# A helical minibinder on the surface of an ESAT-6-like protein

The surface that the binder covers on its target, an ESAT-6-like protein from Streptomyces, is long and largely helical. Aliphatic and aromatic side chains run along it, interspersed with polar and charged groups. The 69-residue minibinder lays two helices against this surface. Every structure and every effect on binding reported here comes from computation rather than experiment.

Target sequence: MEITYEGVINASESVKKSATTMAQRLGDLQSQVKNVVDDWDGEAKEAFYARQRGWDATAQDLTQTLQKIGDLLREATHSYQAVDKKNAGRF

Starting binder sequence: MSEEEKEIFKKQLSIAIEKLDGLEELLKFLEKFKKQNPDDEEIDEIIKFIKKAIKKYKPEIAEMSKMLQ

In silico complex, binder last:
């Protein structure tokens, strides 16, 4: 089995898209959750937000980590794009 | 924790699990590339970074999953 430069370039783009979609999906979920939770009594609402802070920190950190990985791969593959054009094709 | 609250956290957890699974697939892919290109220091450093990330997030996500049972 052979992994090509084009394969790594495509993986770079996939990770960057993954970070973007994670951020978008988490934002959409938060908006939906806010509408539901705002109707809860104060005690239940307070307990939810206390738990949410911990989970939100993990989710945000993972999103930032995906962005960083995508950026690192993109930087690593800059020279591959010139070589890959010469070898056009996948193995 | 109420059932409604659990359903909210299950959706957030599902997103995180999907992305962690994607990182594990990416790691396998890059490790194959590294074997073909052993002198690529940038890819090797990225592999190390991904391994550290998986080691960090996997237990955190597992703990969240346990809290929802």
């Amino acid at each position: 089995m052979e992994i090509t430069y084009e394969g790594v370039i495509n993986a770079s783009e996939s990770v960057k898209k993954s970070a973007t979609t994670m951020a978008q999906r988490l934002g959409d979920l938060q908006s939906q959750v806010k509408n539901v939770v705002d109707d809860w009594d104060g005690e239940a609402k307070e307990a939810f937000y206390a738990r949410q802070r911990g989970w939100d920190a993990t989710a945000q950190d993972l999103t930032q980590t995906l962005q960083k990985i995508g950026d690192l791969l993109r930087e690593a593959t800059h020279s591959y794009q010139a070589v890959d054009k010469k070898n056009a094709g996948r193995f | 924790m109420s059932e409604e609250e659990k359903e909210i956290f299950k959706k957030q957890l599902s997103i995180a699990i999907e992305k962690l699974d994607g990182l594990e697939e990416l790691l396998k892919f890059l490790e194959k590339f590294k074997k073909q290109n052993p002198d690529d220091e940038e890819i090797d450093e990225i592999i190390k970074f991904i391994k550290k990330a998986i080691k960090k997030y996997k237990p955190e996500i597992a703990e969240m999953s346990k809290m929802l049972q």

All mutations are in the binder, and each mutant is built on the template, meaning the best design up to that point.

## The central surface and the target's amino terminus

The first mutant combines p.Leu23Phe, p.Ile43Val and p.Ile50Val. Leu23, in the first helix, rests on target Leu66; in the second helix, Ile43 only grazes the target and Ile50 meets target Ile69. Predicted binding after these mutations is greatly reduced. No reliable complex emerges, so crowding by phenylalanine cannot be distinguished from packing lost with the smaller valines.

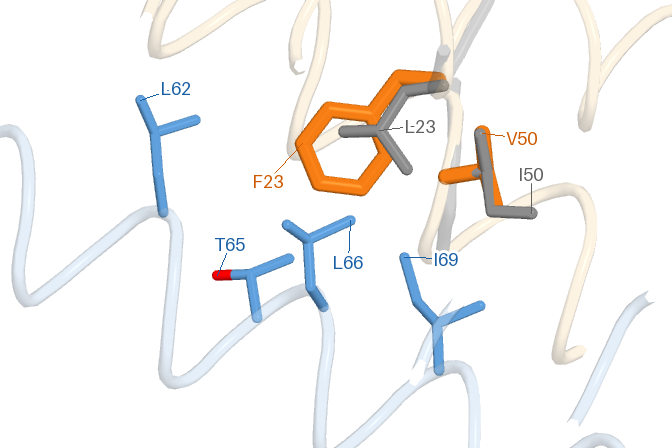
The p.Leu23Phe and p.Ile50Val sites, with old side chains gray, new ones orange, and target Leu62, Thr65, Leu66 and Ile69 blue. In every panel, a dashed line is a polar contact in that particular model; the text follows the consensus of the predictions, so the two can differ.

The mutation p.Leu30Phe enlarges a first-helix residue lying against target Leu73. Once it is introduced, the modelled interaction weakens. The ring reaches target Val8 as well as Leu73, but binder Leu26 loses Leu73, suggesting that the added bulk disturbs neighbouring packing.

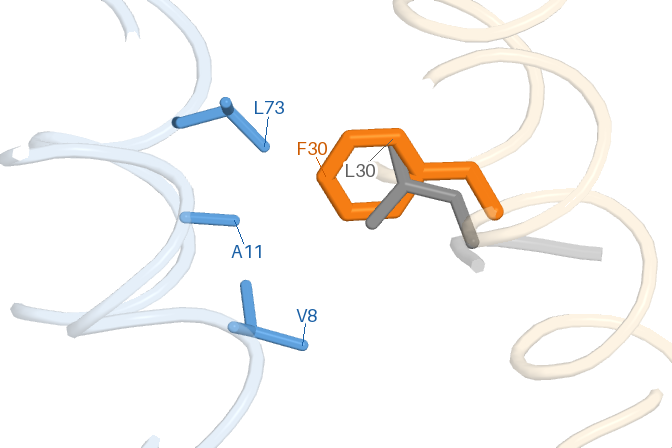
The p.Leu30Phe site with target Val8, Ala11 and Leu73.

The same leucine, beside target Leu73, is replaced in p.Leu30Tyr. Following this mutation, the binder is predicted to bind much more weakly. Tyrosine touches target Val8, Ala11 and Leu73 and hydrogen-bonds to the Val8 backbone, yet binder Leu26 again loses Leu73. Extra contacts apparently do not repay the cost of accommodating a ring here.

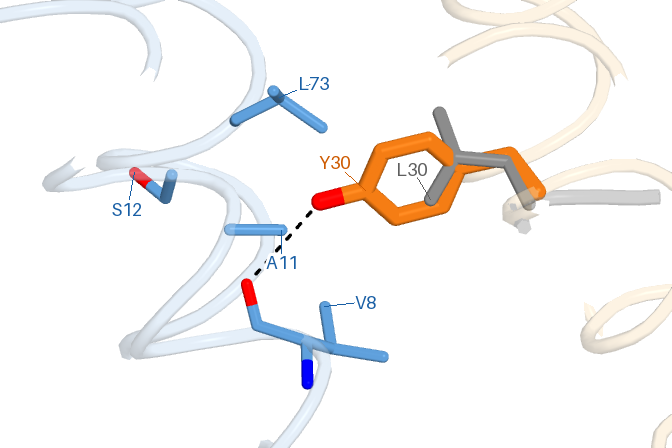
The p.Leu30Tyr site with target Val8, Ala11, Ser12 and Leu73.

The next mutant pairs p.Ile15Tyr with p.Tyr57Arg. Ile15 sits against target Met22, Arg25 and Leu26, while Tyr57 packs and hydrogen-bonds along target Asp61, Leu62 and Thr65. Computed binding after the pair falls steeply, and the binder cannot be placed with confidence. Either excess bulk at position 15 or loss of the ring at 57 could be responsible.

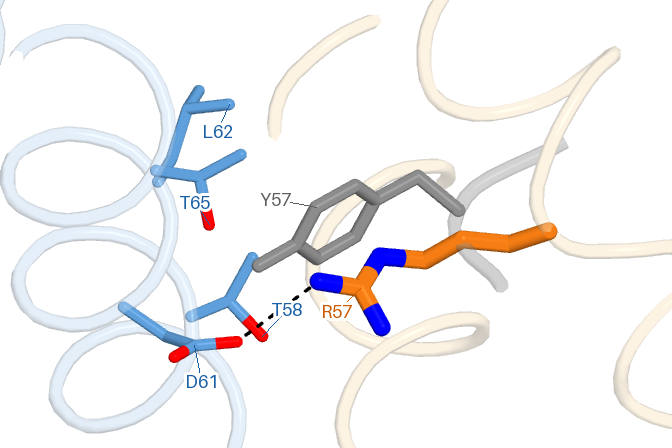
The p.Tyr57Arg site with target Thr58, Asp61, Leu62 and Thr65.

Another mutant carries p.Lys19Gly, p.Phe49Glu and p.Glu60Ile. Lys19 hydrogen-bonds to target Ser18 and Thr21 near Arg25, Phe49 covers target Thr65, Lys68, Ile69 and Leu72, and Glu60 hydrogen-bonds to target Thr58. Once all three are introduced, the predicted interaction persists essentially unaltered. Gly19 and Ile60 make little contact, while Glu49 forms a salt bridge with target Lys68. That bridge, and relief of repulsion near target Arg25, may offset the losses.

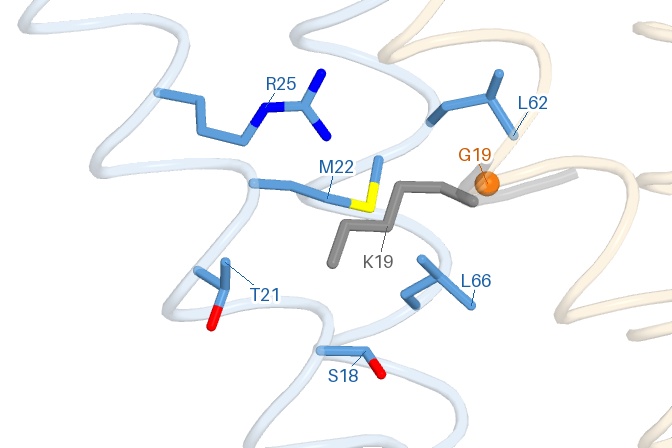
The p.Lys19Gly site with target Ser18, Thr21, Met22 and Arg25.

The mutations p.Leu26Trp and p.Met64Ser replace a leucine touching target Val15 and Leu73 and a methionine touching target Trp55. Following them, the binder is expected to bind far more weakly. No dependable arrangement of the chains is found. Tryptophan may be too large for the site, although its effect is not separated from that of serine.

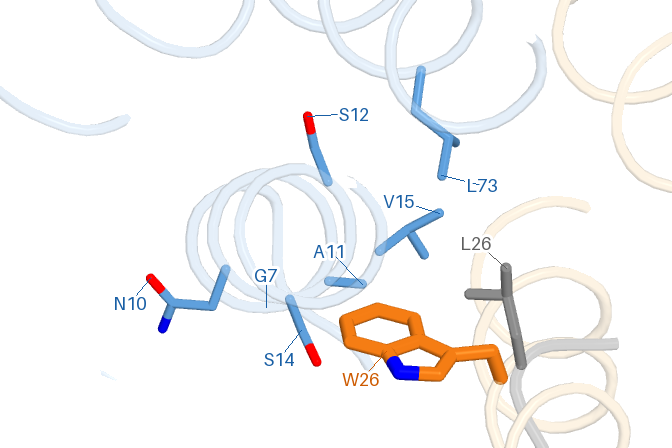
The p.Leu26Trp mutant laid onto the earlier design's pose, with target Ala11, Val15 and Leu73.

## The two ends of the interface

With the starting design still the template, p.Ile8Leu is combined with p.Lys19Gly. Ile8 contacts target Val33 and Phe48, and Lys19 lies across target Ser18, Met22 and Leu66. Predicted binding after these mutations improves, and the mutant becomes the template. Leu8 keeps both contacts and adds target Gln32 and Val36, while glycine removes a positive charge near target Arg25. Better fit and reduced repulsion are both plausible, but neither mutation is tested alone.

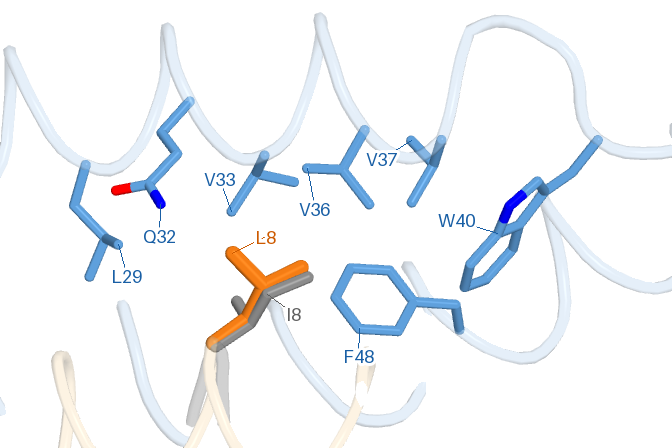
The p.Ile8Leu site with target Gln32, Val33, Val36 and Phe48.

At the opposite end, p.Leu30Ala accompanies p.Phe33Lys. In this template Leu30 touches target Val8 and Leu73, and Phe33 covers target Ile3, Thr4, Tyr5 and Val8. Once both are introduced, the modelled interaction remains about as strong. Ala30 has no lasting contact, and Lys33 lies against target Ile3 and Tyr80. Position 30 seems to tolerate shrinking better than enlargement.

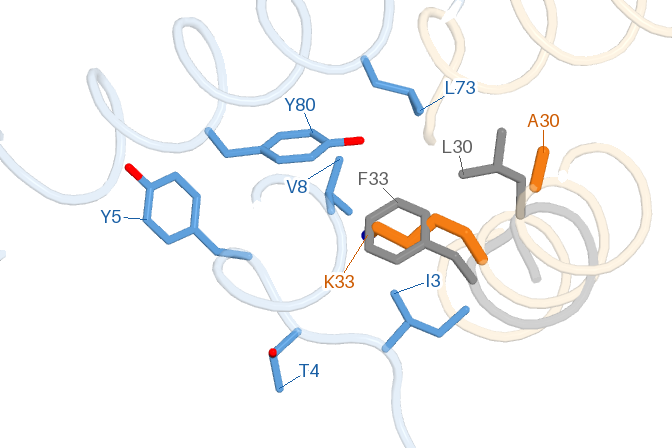
The p.Phe33Lys and p.Leu30Ala sites with target Ile3, Tyr5, Val8, Leu73 and Tyr80.

The mutation p.Gln12Trp replaces a first-helix glutamine that touches target Leu29 and Trp55 and hydrogen-bonds to Asp56. Following it, the binder is predicted to bind more strongly, and tryptophan enters the template. The indole preserves those interactions and also reaches target Val33, Phe48 and Gln52. It probably fills a partly hydrophobic site more completely while still offering a hydrogen-bond donor.

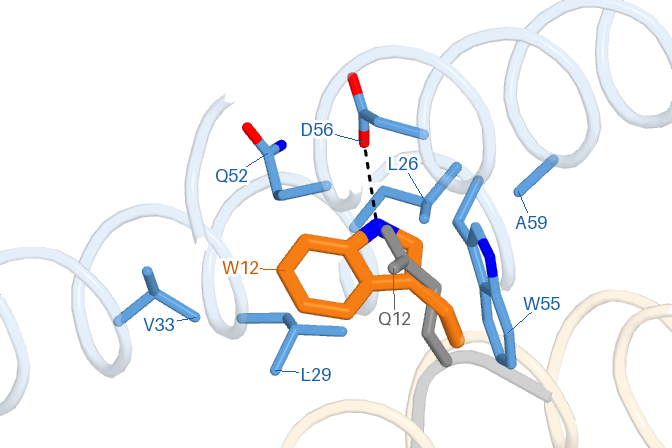
The p.Gln12Trp site with target Leu29, Val33, Gln52, Trp55 and Asp56.

## The charged residues along the interface

In the second helix, p.Phe49Glu alone removes a ring that rests on target Thr65, Lys68 and Ile69. Computed binding after this mutation is roughly unchanged, and the template stands. Glutamate pairs with target Lys68, while binder Lys56 loses its salt bridge to target Asp61. The site appears to accept either nonpolar packing or a complementary charge.

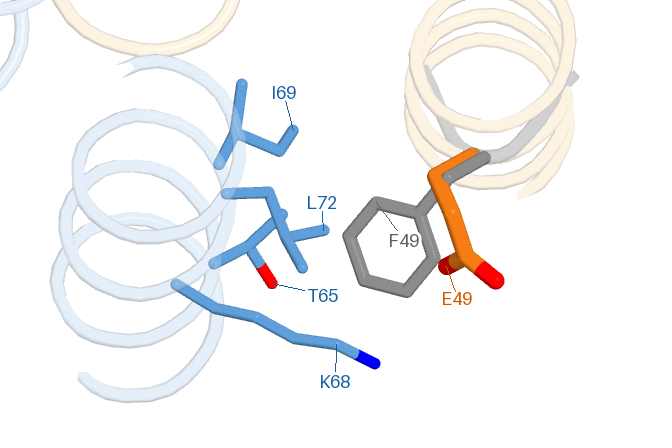
The p.Phe49Glu site with target Thr65, Lys68, Ile69 and Leu72.

Two charges are reversed by p.Glu5Lys and p.Glu42Arg. Glu5 lies against target Trp40 and Phe48, and Glu42 against target Ala76. Once the reversals are introduced, the predicted interaction weakens. Lys5 retains both aromatic neighbours, and Arg42 touches target Tyr80 and hydrogen-bonds to Ser79. These contacts do not explain the decline, though repulsion between Lys5 and nearby target Arg51 is possible.

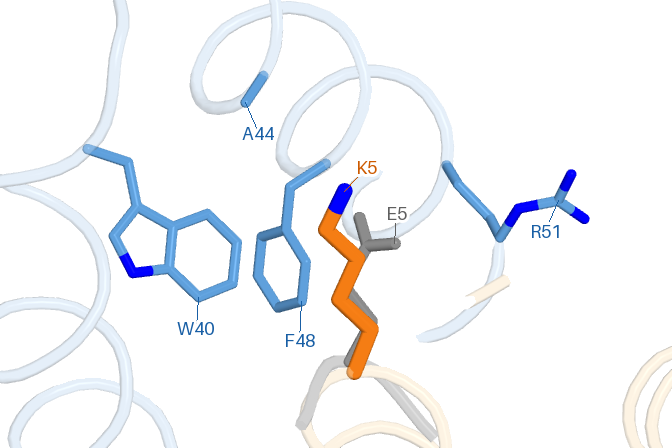
The p.Glu5Lys site with target Trp40, Ala44, Phe48 and Arg51.

## The packing faces of the binder helices

The mutation p.Phe29Met replaces a first-helix ring spread over target Ile3, Gly7, Val8 and Ala11. Following it, the binder is expected to bind about as strongly as before. Methionine keeps only target Ile3 and Val8, which suggests that the ring's wider coverage contributes little.

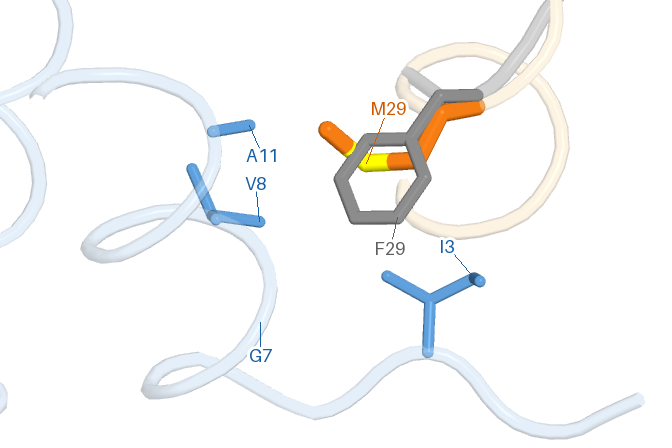
The p.Phe29Met site with target Ile3, Gly7, Val8 and Ala11.

The next mutant combines p.Trp12Gln, p.Glu42Asp and p.Phe49Met. Trp12 occupies the site around target Leu29 and Trp55, Glu42 touches target Ala76, and Phe49 covers target Thr65, Lys68 and Ile69. Predicted binding after these mutations is reduced. Gln12 gives up target Val33, Phe48 and Gln52, Asp42 scarcely reaches target Ala76, and Met49 settles on target Lys68 and Leu72. Losing the indole probably contributes, given its earlier benefit in isolation.

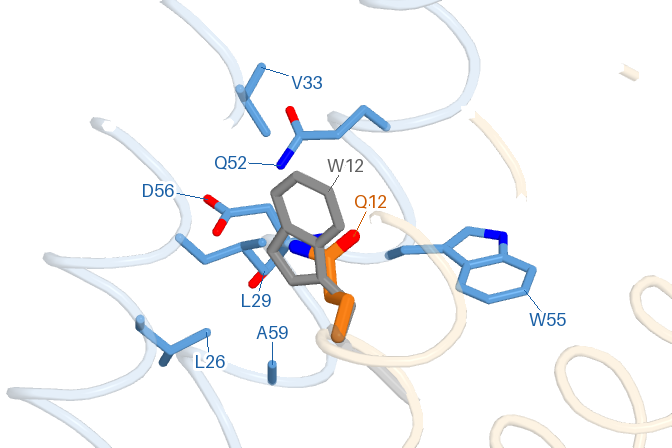
The p.Trp12Gln site with target Leu29, Val33, Gln52, Trp55 and Asp56.

Another mutant joins p.Trp12Tyr, p.Gly22Val and p.Met64Gln. Trp12 hydrogen-bonds to target Asp56 amid its packing contacts, Gly22 has no stable partner, and Met64 leans on target Trp55. Once these mutations are introduced, the modelled interaction strengthens, and all three pass into the template. Tyr12 keeps most of the packing, exchanges target Phe48 for Leu26, and moves its hydrogen bond to target Gln52. Val22 reaches target Leu66, and Gln64 retains target Trp55 while hydrogen-bonding to Thr58. Each could help, and their shares are unresolved.

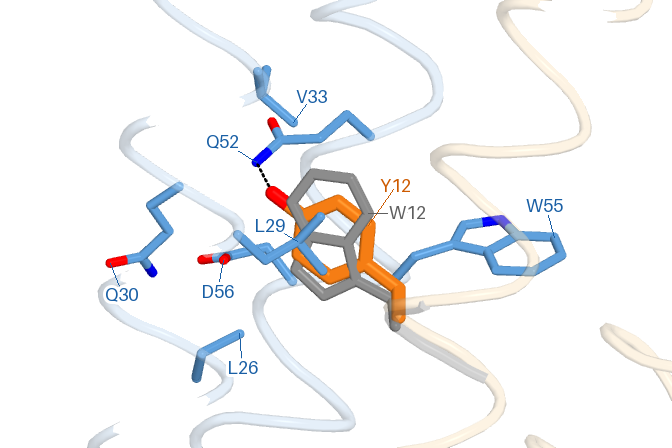
The p.Trp12Tyr site with target Leu26, Leu29, Val33, Gln52 and Trp55.

The mutations p.Phe29Ile and p.Gln36Arg face the target's amino terminus, where Phe29 covers target Ile3, Gly7, Val8 and Ala11 and Gln36 hydrogen-bonds to the backbone of target Met1 and Ile3. Following both, the binder is predicted to bind about as well as the template. Ile29 touches only target Ala11 and Arg36 makes no persistent contact, implying that the lost interactions carry little weight.

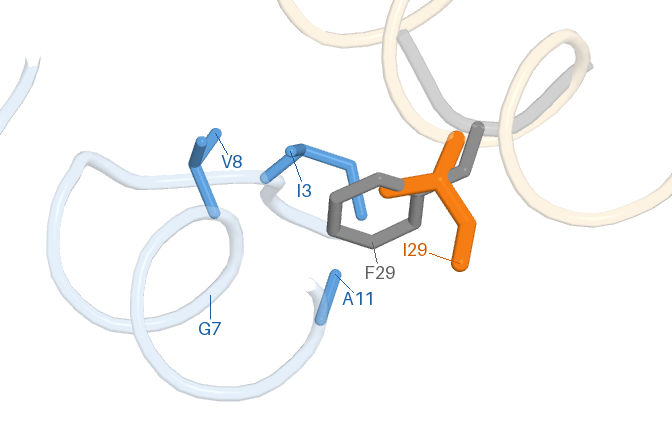
The p.Phe29Ile site with target Ile3, Gly7, Val8 and Ala11.

The mutations p.Phe9Gln, p.Ile15Phe and p.Glu18Val all fall in the first helix. Phe9 contacts target Phe48, Arg51, Gln52 and Trp55; Ile15 meets target Met22, Arg25, Leu26 and Ala59; and Glu18 forms a salt bridge with target Arg25. Computed binding after this combination is greatly reduced. Gln9 keeps only target Trp55, Phe15 has the same neighbours as isoleucine, and Val18 loses contact. Lost aromatic packing, the broken salt bridge and extra bulk at 15 are all candidate causes.

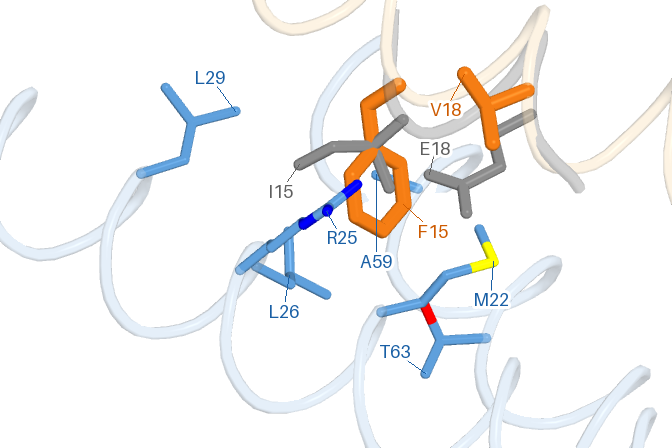
The p.Ile15Phe and p.Glu18Val sites with target Met22, Arg25, Leu26 and Ala59.

A further mutant carries p.Glu4Ile, p.Ile46Arg and p.Phe49Met. Glu4 touches target Val36 and Trp40, Ile46 meets target Leu72 and Leu73, and Phe49 covers target Thr65, Lys68 and Ile69. Once these are introduced, the predicted interaction holds roughly steady. Ile4 merely brushes target Val36, and Met49 lies on target Lys68 and Leu72. Arg46 keeps both leucines, adds target Ala76 and hydrogen-bonds to the Leu72 backbone, so its aliphatic stem may substitute for isoleucine.

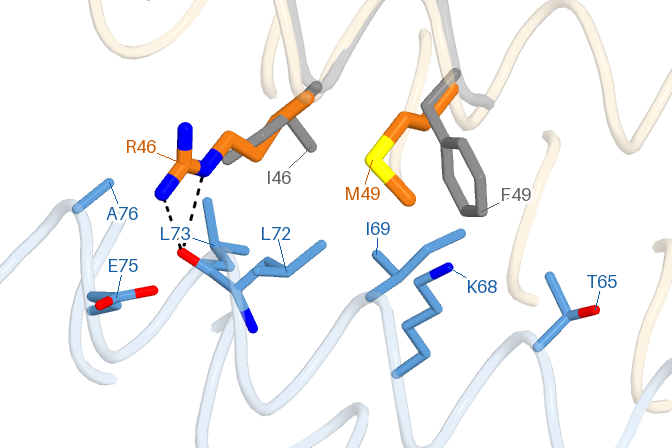
The p.Ile46Arg and p.Phe49Met sites with target Lys68, Leu72, Leu73 and Ala76.

The mutation p.Leu30Val shortens the side chain touching target Val8 and Leu73. Following it, the binder is expected to bind much as before, and the template is retained. Valine only skims target Leu73, supporting the inference that avoiding bulk matters more here than making contact.

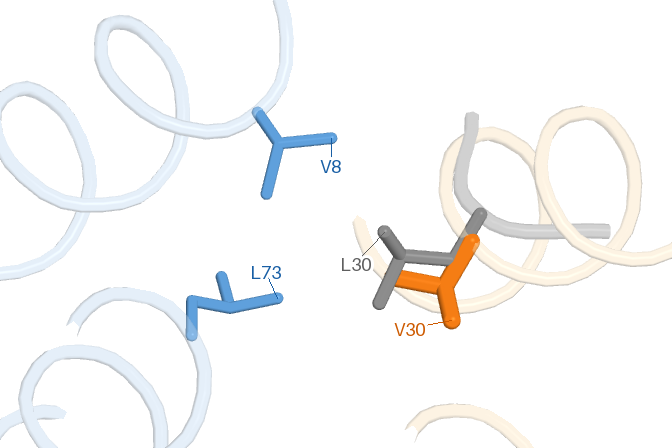
The p.Leu30Val site with target Val8 and Leu73.

## The interface as a whole

The best design carries p.Ile8Leu, p.Gln12Tyr, p.Lys19Gly, p.Gly22Val and p.Met64Gln relative to the start. Its interface is modelled with confidence, and its predicted binding is far stronger than that of the starting design.

Final binder sequence: MSEEEKELFKKYLSIAIEGLDVLEELLKFLEKFKKQNPDDEEIDEIIKFIKKAIKKYKPEIAEQSKMLQ

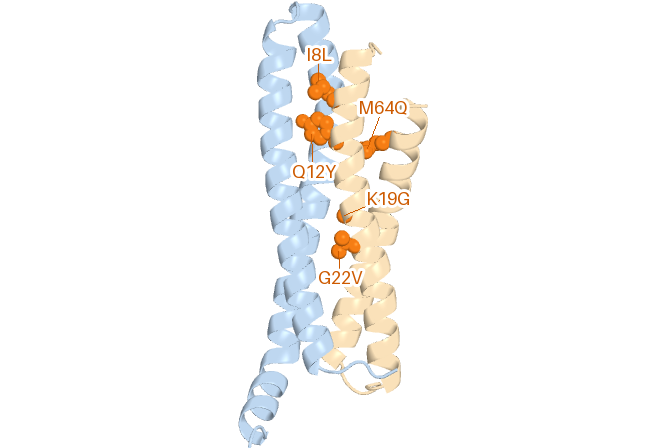
The whole final complex, with the target pale blue, the binder pale orange, and side chains that differ from the start as orange spheres.

The predictions favor a binder whose first helix fills the region around target Leu29, Val33, Phe48 and Trp55. The clearest preference is for an aromatic hydrogen-bond donor at binder position 12, shown in isolation for tryptophan and in combination for tyrosine. Combined mutants also support Leu8 and Phe9 beside it, Ile15 and an acidic residue 18 facing target Met22 and Arg25, glycine in place of lysine at 19, and moderate aliphatic side chains at 22, 23 and 26. On the second helix, they support Tyr57 against target Leu62 and Gln64 beside target Trp55 and Thr58.

Binder positions 29, 33, 36, 46 and 49 appear more permissive. The predictions disfavor aromatic rings at position 30 and, less certainly because other mutations accompany them, larger rings at 15, 23 and 26 and the paired positive charges at 5 and 42.